The target is the biotin carboxyl carrier protein of acetyl-CoA carboxylase from Actinomycetes, possibly a single domain of it: MCAPMIGTFYHAPEPGAPPYVSVGDTITPGQPIGILEVMKMMSPVEADVAGRVVEILAADGTAVEFQQRLIAVEPA

The starting antibody Fv has heavy (HC) and light (LC) chains, each numbered sequentially: VH: QVQLQESGGGLVNLGGSMTLSCVASGFYFGLYFMSWVRQTPEKTLELVAAITGIKGEIYYPDTLKGRVTISRDNAKKTLYLQMSSLNFEDTALYYCARLDIAEMAFSYWGQGTTVTVSS VL: DIELTQSPPSLPVSLGDQVSISCRSSQSLLHSNGFTYLHWYLQKPGQSPKLVIYKVSNRASGVPDRFSGSGSGTDFTLKISRVAAEDLGLYFCSQTVELLPTFGSGTKLEIK

The two are predicted to dock like this:
């Protein structure tokens, strides 16, 4: 799962909220996996595949590049 | 399937008020930047209002501030536009549109609802 | 607000023609993040606008390769190499470099 745009990646919709996904979770296409802030706009990053989350590669609140890997998913 | 369906248009008197609705389906509505864009009889496109996902920050063009209000009801997956002090320049086809961050563009539009201001 | 001016406002064509539509902005559409947020929409008669080109030169899904976009800074061009009947309609450029998106003045592509 890769960043669709350059920006700042967040694991949760606000500080202190539960993260959208954690290692071991099963995800489905269209499910939010995080938030990307681009030019003050916050928007969901949605899963494009089904599977199990095996690693969170991008840290919460960090800058990410276009197409940078965000999470690793083992396909179902 | 992402779907946007506007309603609430019709004939309204000069100086009147009106509320438009856009029912959304097929996506996590509350997370997305949503806008009302209108098309005048001259076919120009004008942003009327926008609201961000999550924080709900609101943007209006200066020419419309004070007489339009955008809001959203995330439980009903519905976007609203309230307009007051309507004038002839408000006659238009009003679209609901979703901005997608990968394109940074309006990738989904409804069919529109027509507002006609008459005397 | 960022003003977008299109030319020509009307473009009569024959099918098979190569055509170009121009969009000029009142200020640069290059964001400090390195991306340029200029887009093109086509509105066919009786339909809603549909995204054709995003971020200057990227074709939206299902858009044929006879459509190409180019430009930088303040000057942008949409080119159609062989106009087909399904390409007729109203073209708009649009910017999202700022949170108050704006649209160009429009170009009507129609048969001579």
């Amino acid at each position: 799962m890769c960043a669709p745009m350059i920006g700042t990646f967040y694991h949760a919709p606000e500080p202190g909220a539960p993260p959208y996904v954690s290692v071991g979770d099963t995800i489905t296409p269209g499910q939010p996996i995080g938030i990307l802030e681009v030019m003050k706009m916050m928007s969901p990053v949605e899963a494009d595949v089904a599977g199990r989350v095996v690693e969170i590669l991008a840290a919460d609140g960090t800058a990410v590049e276009f197409q940078q890997r965000l999470i690793a998913v083992e396909p179902a | 399937q992402v779907q946007l369906q506007e309603s609430g248009g019709g004939l309204v008197n000069l100086g009147g008020s009106m509320t438009l609705s856009c029912v959304a389906s097929g996506f996590y509505f509350g997370l997305y930047f949503m806008s009302w864009v209108r098309q005048t009889p001259e076919k120009t496109l004008e942003l009327v209002a926008a609201i961000t996902g999550i924080k709900g920050e609101i943007y209006y063009p200066d020419t419309l501030k004070g007489r339009v209000t955008i809001s959203r009801d995330n439980a009903k997956k519905t976007l609203y536009l309230q307009m007051s002090s309507l004038n002839f320049e408000d006659t238009a086809l009003y679209y609901c549109a979703r901005l997608d961050i990968a394109e940074m563009a309006f990738s989904y539009w409804g069919q529109g609802t027509t507002v006609t201001v008459s005397s | 607000d960022i003003e977008l001016t299109q030319s020509p406002p009307s473009l009569p064509v024959s099918l098979g023609d190569q055509v170009s539509i121009s969009c000029r902005s009142s200020q640069s559409l290059l964001h400090s993040n390195g991306f340029t947020y200029l887009h093109w929409y086509l509105q066919k008669p009786g339909q809603s606008p549909k995204l054709v080109i995003y971020k200057v030169s990227n074709r939206a899904s299902g858009v044929p390769d006879r459509f190409s976009g180019s430009g930088s800074g303040t000057d942008f061009t949409l080119k159609i190499s062989r106009v087909a009947a399904e390409d007729l309609g109203l073209y708009f450029c649009s910017q999202t470099v700022e949170l108050l998106p704006t649209f160009g003045s429009g170009t009507k592509l129609e048969i001579k």

All structures and binding outcomes here are computed predictions, not measurements.

The first variant, LC Y37F, is predicted to bind better than the starting design. The edit removes a hydroxyl in CDR-L1 and leaves the ring against target M5 and M39, while HC M104 gains a contact with target M39. A fully nonpolar ring probably suits these methionines better than one with a polar tip. The edit is carried forward.

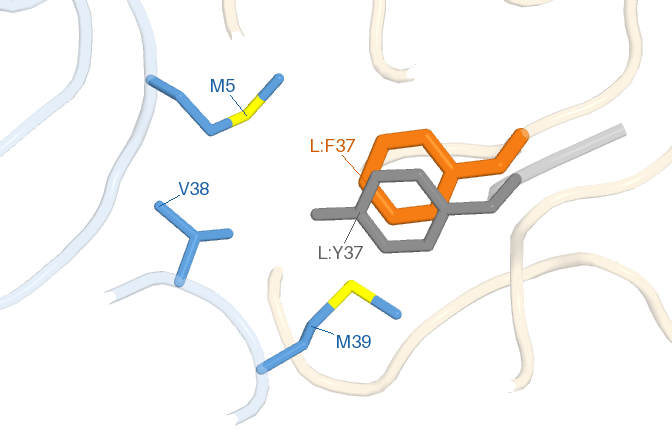
LC Y37F beside target M5, V38 and M39, with the old side chain in gray, the new one in orange and target residues in blue. These views use one predicted model apiece and draw its polar contacts as dashes; the text follows the consensus of the predictions, so the two can differ.

HC I54H + HC I101V is predicted to boost binding further. In CDR-H3, HC I101 touches target L36 and S43. The valine keeps these, adds target V38, M41 and M42, and forms a backbone hydrogen bond to target S43, while neighboring HC A102 reaches target P4. The shorter side chain may let the loop settle closer to the target's strands. In CDR-H2, HC position 54 trades target I35 for M42, which HC K55 no longer touches. Neither edit is tested alone, and both are kept.

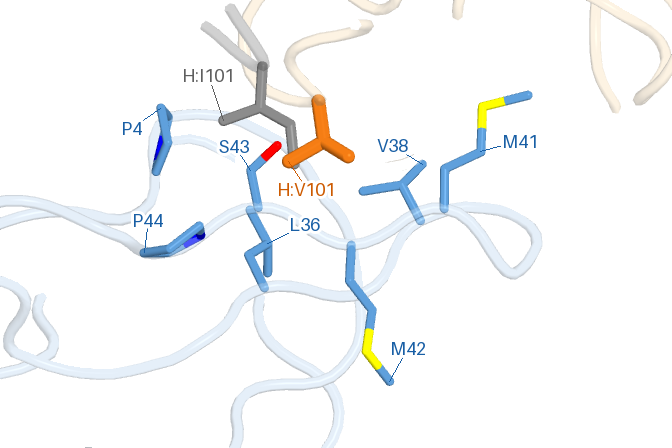
HC I101V among target P4, L36, V38 and M41 through P44.

HC D100G + LC F35M is predicted to bind far worse than the best design so far. Before the edits, HC D100 in CDR-H3 only grazes target S43, and LC F35 in CDR-L1 rests on target M5, I6 and F66. The variant yields no reliable model of the complex, so its contacts are unknown. Glycine may loosen CDR-H3, or methionine may be a poor substitute for the flat ring.

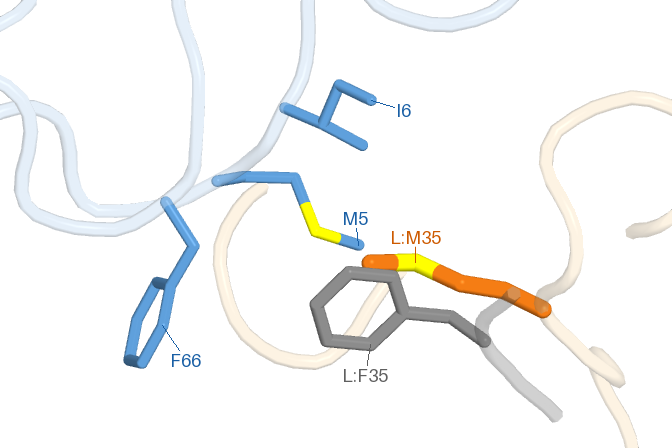
LC F35M with target M5, I6 and F66.

LC N33T leaves predicted binding about the same. Asparagine and threonine both touch target I6 from CDR-L1, which suggests that either small polar side chain fits here. The best design so far retains LC N33.

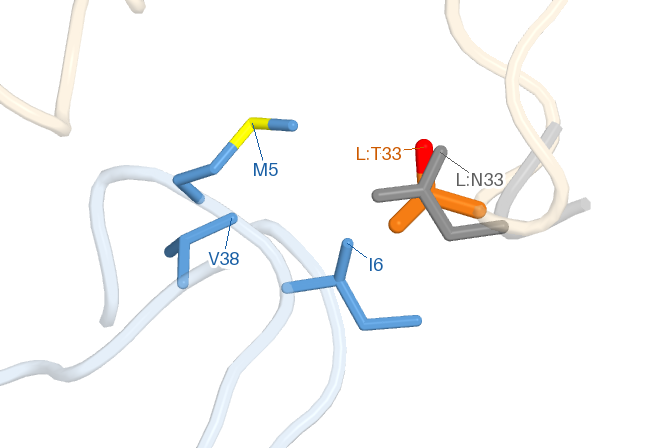
LC N33T near target M5, I6 and V38.

With HC L31V + HC Y32W, the design is predicted to bind far better. Both CDR-H1 positions keep their partners: target I35 and P44 for HC position 31, and target S43 and P44 for HC position 32. The gains appear nearby. HC F33 forms a backbone-to-backbone hydrogen bond with target M42, HC T52 also bonds to that residue's backbone, and HC H54 meets target E14, although LC K55 loses target M5. A compact valine beside a broad indole may seat the heavy chain so that it can pair with the target strand. The edits share the credit and are carried forward together.

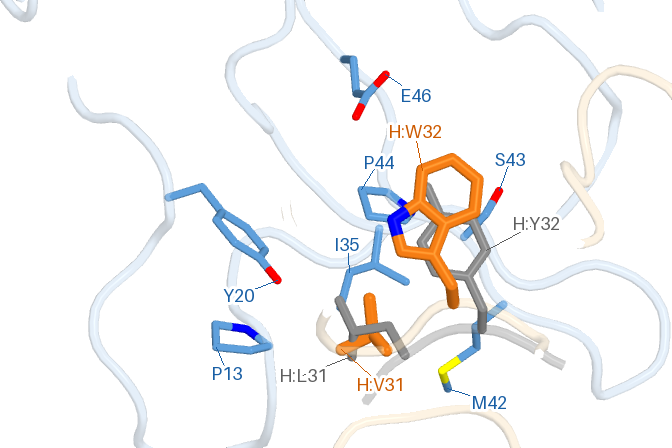
HC L31V + HC Y32W with target residues including I35, M42, S43 and P44.

HC Y28W + LC N33Y is predicted to diminish binding sharply. In CDR-H1, the tryptophan lies on target P32 as the tyrosine does, while LC Y33 keeps target I6 and adds V38. HC H54 gains a hydrogen bond to the backbone of target P13, but HC T52 loses its bond to target M42. The larger rings may shift the binder enough that the new contacts cannot make up for the loss.

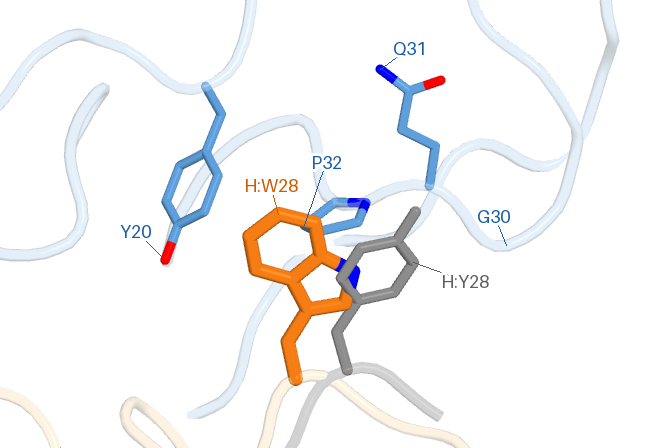
HC Y28W near target Y20, G30, Q31 and P32.

Predicted binding is also far worse for HC F33R + HC D100I. In the best design so far, HC F33 lies against target M41 and pairs with the backbone of target M42, and HC D100 hydrogen-bonds to target S43. The variant cannot be placed on the target with confidence. Plausibly, arginine brings a charge to a nonpolar site, and the isoleucine side chain cannot bond to the serine, but their effects are not separated.

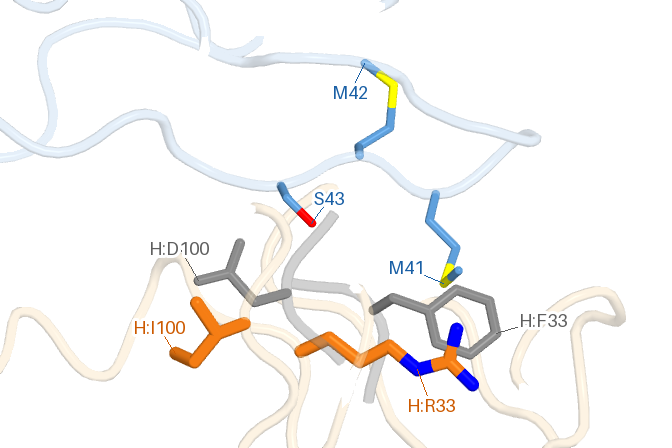
HC F33R + HC D100I with target M41, M42 and S43.

HC Y28R + LC F35L is predicted to bind far worse. The arginine still touches target P32, but the leucine holds only target M5, giving up the I6 and F66 contacts of the phenylalanine. LC N33 also loses target I6, and the bond from HC T52 to target M42 disappears. Leucine appears too small to span this hydrophobic patch, though losing the ring at HC position 28 may contribute.

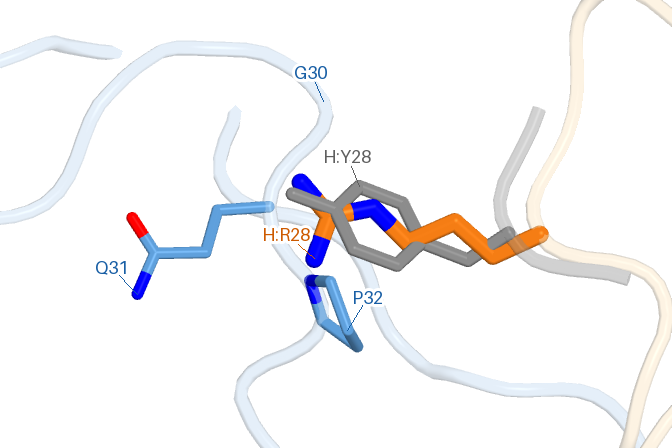
HC Y28R beside target G30, Q31 and P32.

HC W32Y + HC V101I, which restores two starting residues, is predicted to diminish binding greatly. The tyrosine keeps target S43 and P44, but the isoleucine lacks the valine's contacts with target M41 and M42 and its backbone bond to target S43. HC F33 and HC T52 both lose their hydrogen bonds to target M42. A new salt bridge between HC E57 and target K40 does not compensate, suggesting that a close fit along the strand matters more.

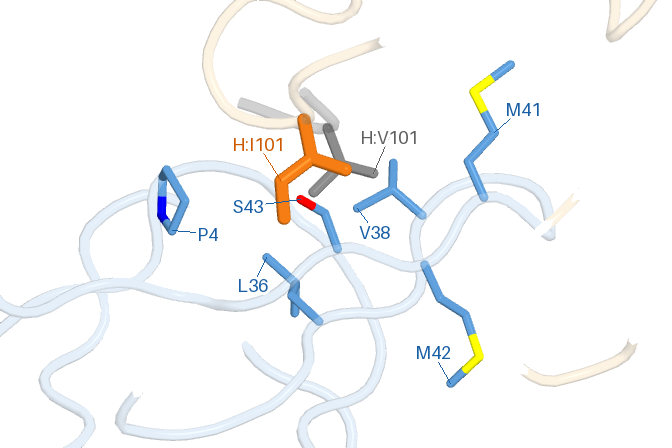
HC V101I among target P4, L36, V38, M41, M42 and S43.

The variant HC Y28L + HC E57Q is predicted to bind worse. Leucine preserves the contact with target P32, and in CDR-H2 the glutamine drops the glutamate's marginal contact with target K40. These small changes explain little. The cost could come from losing an aromatic face against the proline or a negative charge near the lysine.

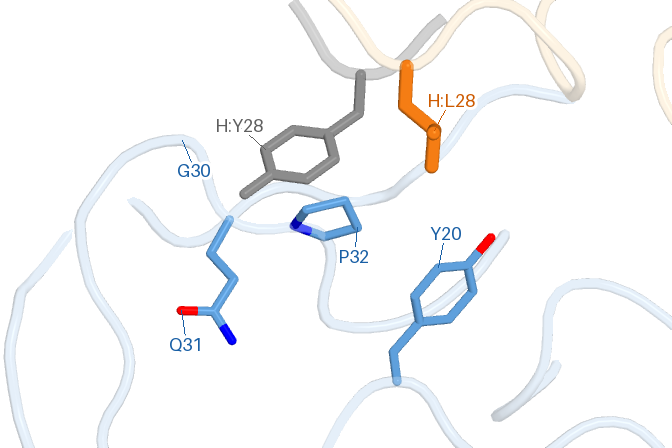
HC Y28L near target Y20, G30, Q31 and P32.

On its own, HC G53S is predicted to diminish binding. The CDR-H2 glycine brushes target M42, whereas the serine makes no lasting contact with the target, and HC M104 picks up target M39. The contacts offer no clear cause, but glycine may allow a loop shape next to HC T52 that serine disfavors.

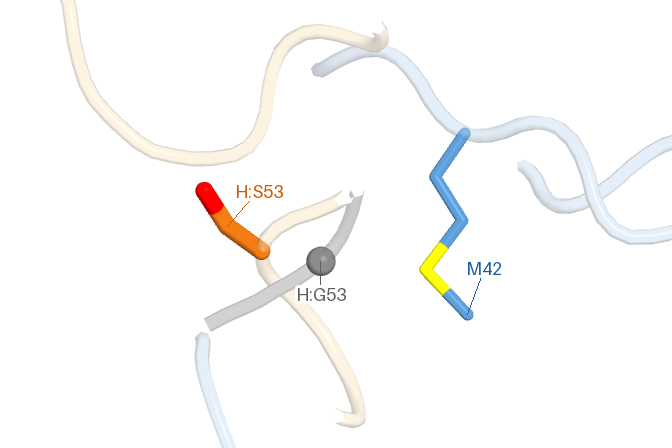
HC G53S with target M42.

HC V31L + LC F37Y is predicted to bind far worse. The edits replace the valine on target I35 and P44 and the phenylalanine on target M5 and M39, and no dependable binding arrangement emerges. Both incoming residues occur in the starting design, so their cost may depend on the edits adopted since, such as the bulky HC W32 next to the leucine.

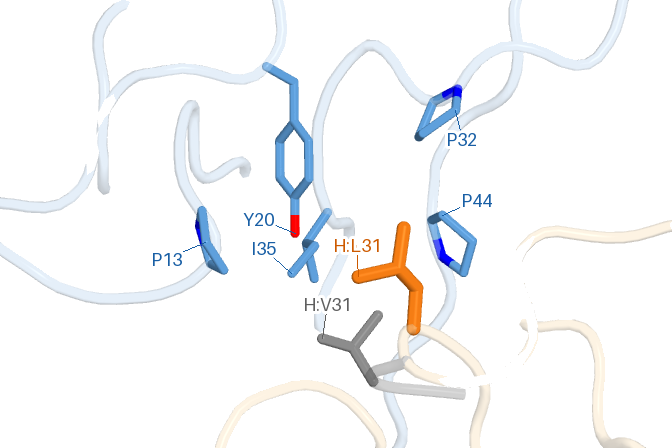
HC V31L with target P13, Y20, P32, I35 and P44.

For HC V31L + HC T52P, the prediction is again far worse binding. The leucine keeps target P44 but touches target Y20 and P32 in place of I35. Proline, which cannot donate a hydrogen bond, loses the threonine's link to the backbone of target M42. The HC F33 bond to that backbone goes too, as do the contacts of HC H54 with target E14 and LC L99 with target M41. Either edit could be displacing the binder from the strand.

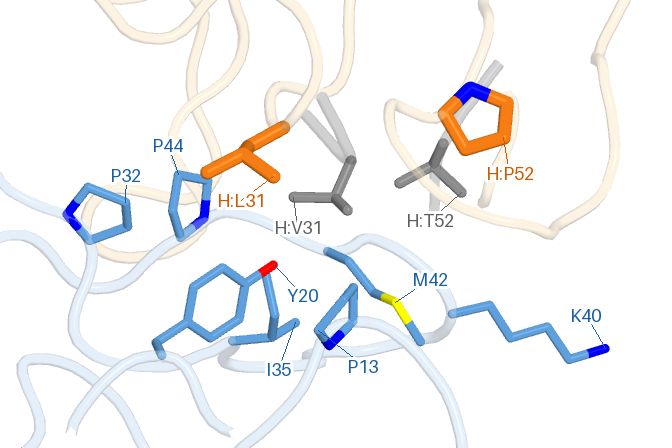
HC V31L + HC T52P with target residues including Y20, P32, I35, M42 and P44.

HC V101G + LC E98Q is predicted to diminish binding severely. Glycine removes the side chain that sits among target L36, V38, M41, M42 and S43, and the resulting complex is too uncertain to interpret. Because LC E98 in CDR-L3 has no stable contact with the target, the missing valine is the likelier cause, although it is not tested alone.

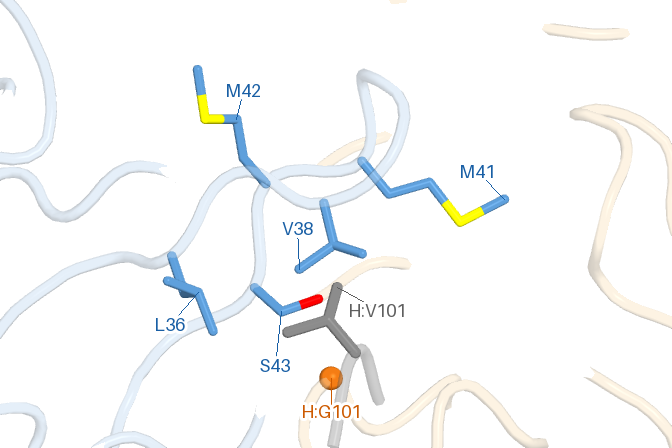
HC V101G among target L36, V38, M41, M42 and S43.

HC G30A + HC D100E is predicted to bind far worse. The alanine in CDR-H1 loses the glycine's faint contact with target P44, and the glutamate only skims target S43, where the aspartate forms a hydrogen bond. HC T52 also loses its bond to target M42, and LC L99 leaves target M41. Each edit adds just one carbon, so at least one of these loops seems to have little room for adjustment.

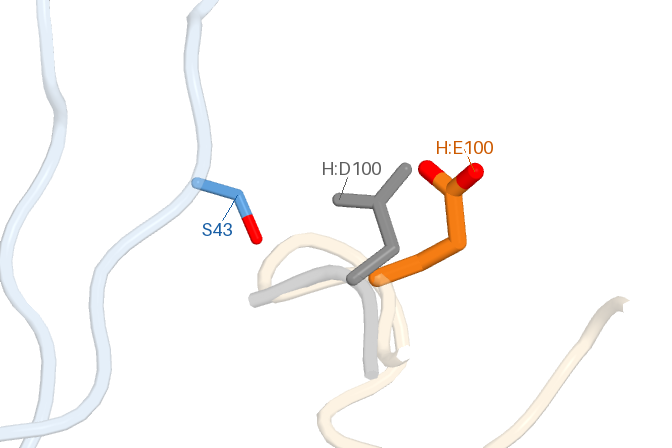
HC D100E beside target S43.

LC F35Y is predicted to bind about as well as the best design so far. The tyrosine stays on target M5 and I6 but not F66, and LC N33 loses target I6. An aromatic ring covering target M5 and I6 appears sufficient, with no benefit from the hydroxyl. LC F35 is retained.

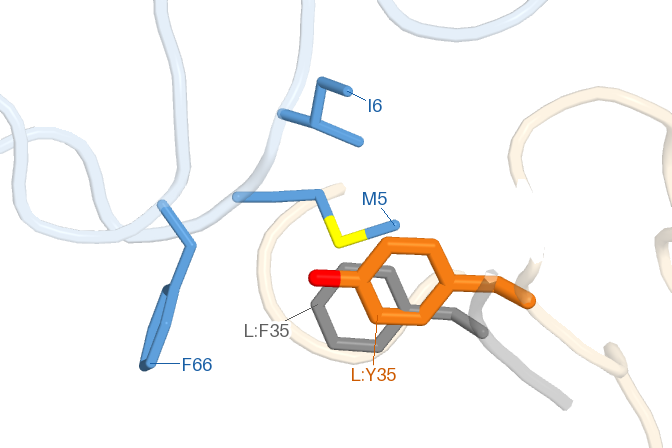
LC F35Y with target M5, I6 and F66.

The best design overall carries HC L31V + HC Y32W + HC I54H + HC I101V + LC Y37F. It is predicted to bind far better than the starting design, and its interface is modelled with confidence.

Its sequence is: VH: QVQLQESGGGLVNLGGSMTLSCVASGFYFGVWFMSWVRQTPEKTLELVAAITGHKGEIYYPDTLKGRVTISRDNAKKTLYLQMSSLNFEDTALYYCARLDVAEMAFSYWGQGTTVTVSS VL: DIELTQSPPSLPVSLGDQVSISCRSSQSLLHSNGFTFLHWYLQKPGQSPKLVIYKVSNRASGVPDRFSGSGSGTDFTLKISRVAAEDLGLYFCSQTVELLPTFGSGTKLEIK

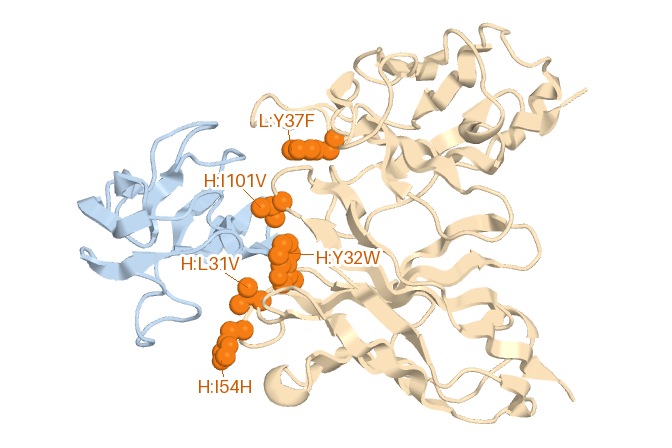
The whole final complex, with the target in pale blue, the binder in pale orange and side chains that differ from the start as orange spheres.

For this target, the predictions favor a binder that hydrogen-bonds to the strand from target M41 to P44 and surrounds it with nonpolar side chains. The backbone of target M42 pairs with HC F33 and HC T52, while target S43 bonds to HC D100 and the backbone of HC V101. Compact valines are favored at HC positions 31 and 101, alongside a tryptophan at HC position 32 over target P44 and a histidine at HC position 54 that bonds to target E14. HC F33, HC L99, HC V101, HC M104 and LC L99 gather around target M41. On the light chain, the preference is for an aromatic ring at position 35 against target M5 and I6, phenylalanine at position 37 against target M5 and M39, and a small polar residue at position 33.

The predictions disfavor isoleucine or glycine at HC position 101, leucine at HC position 31, a nonaromatic residue at LC position 35 and a bulky ring at LC position 33. They also favor leaving HC Y28, G30, F33, T52, G53, E57 and D100 as they are. Most of these preferences come from paired edits, so they are less certain for any single position. Across the variants, contacts gained elsewhere do not improve predicted binding when hydrogen bonding to the backbone of target M42 is lost.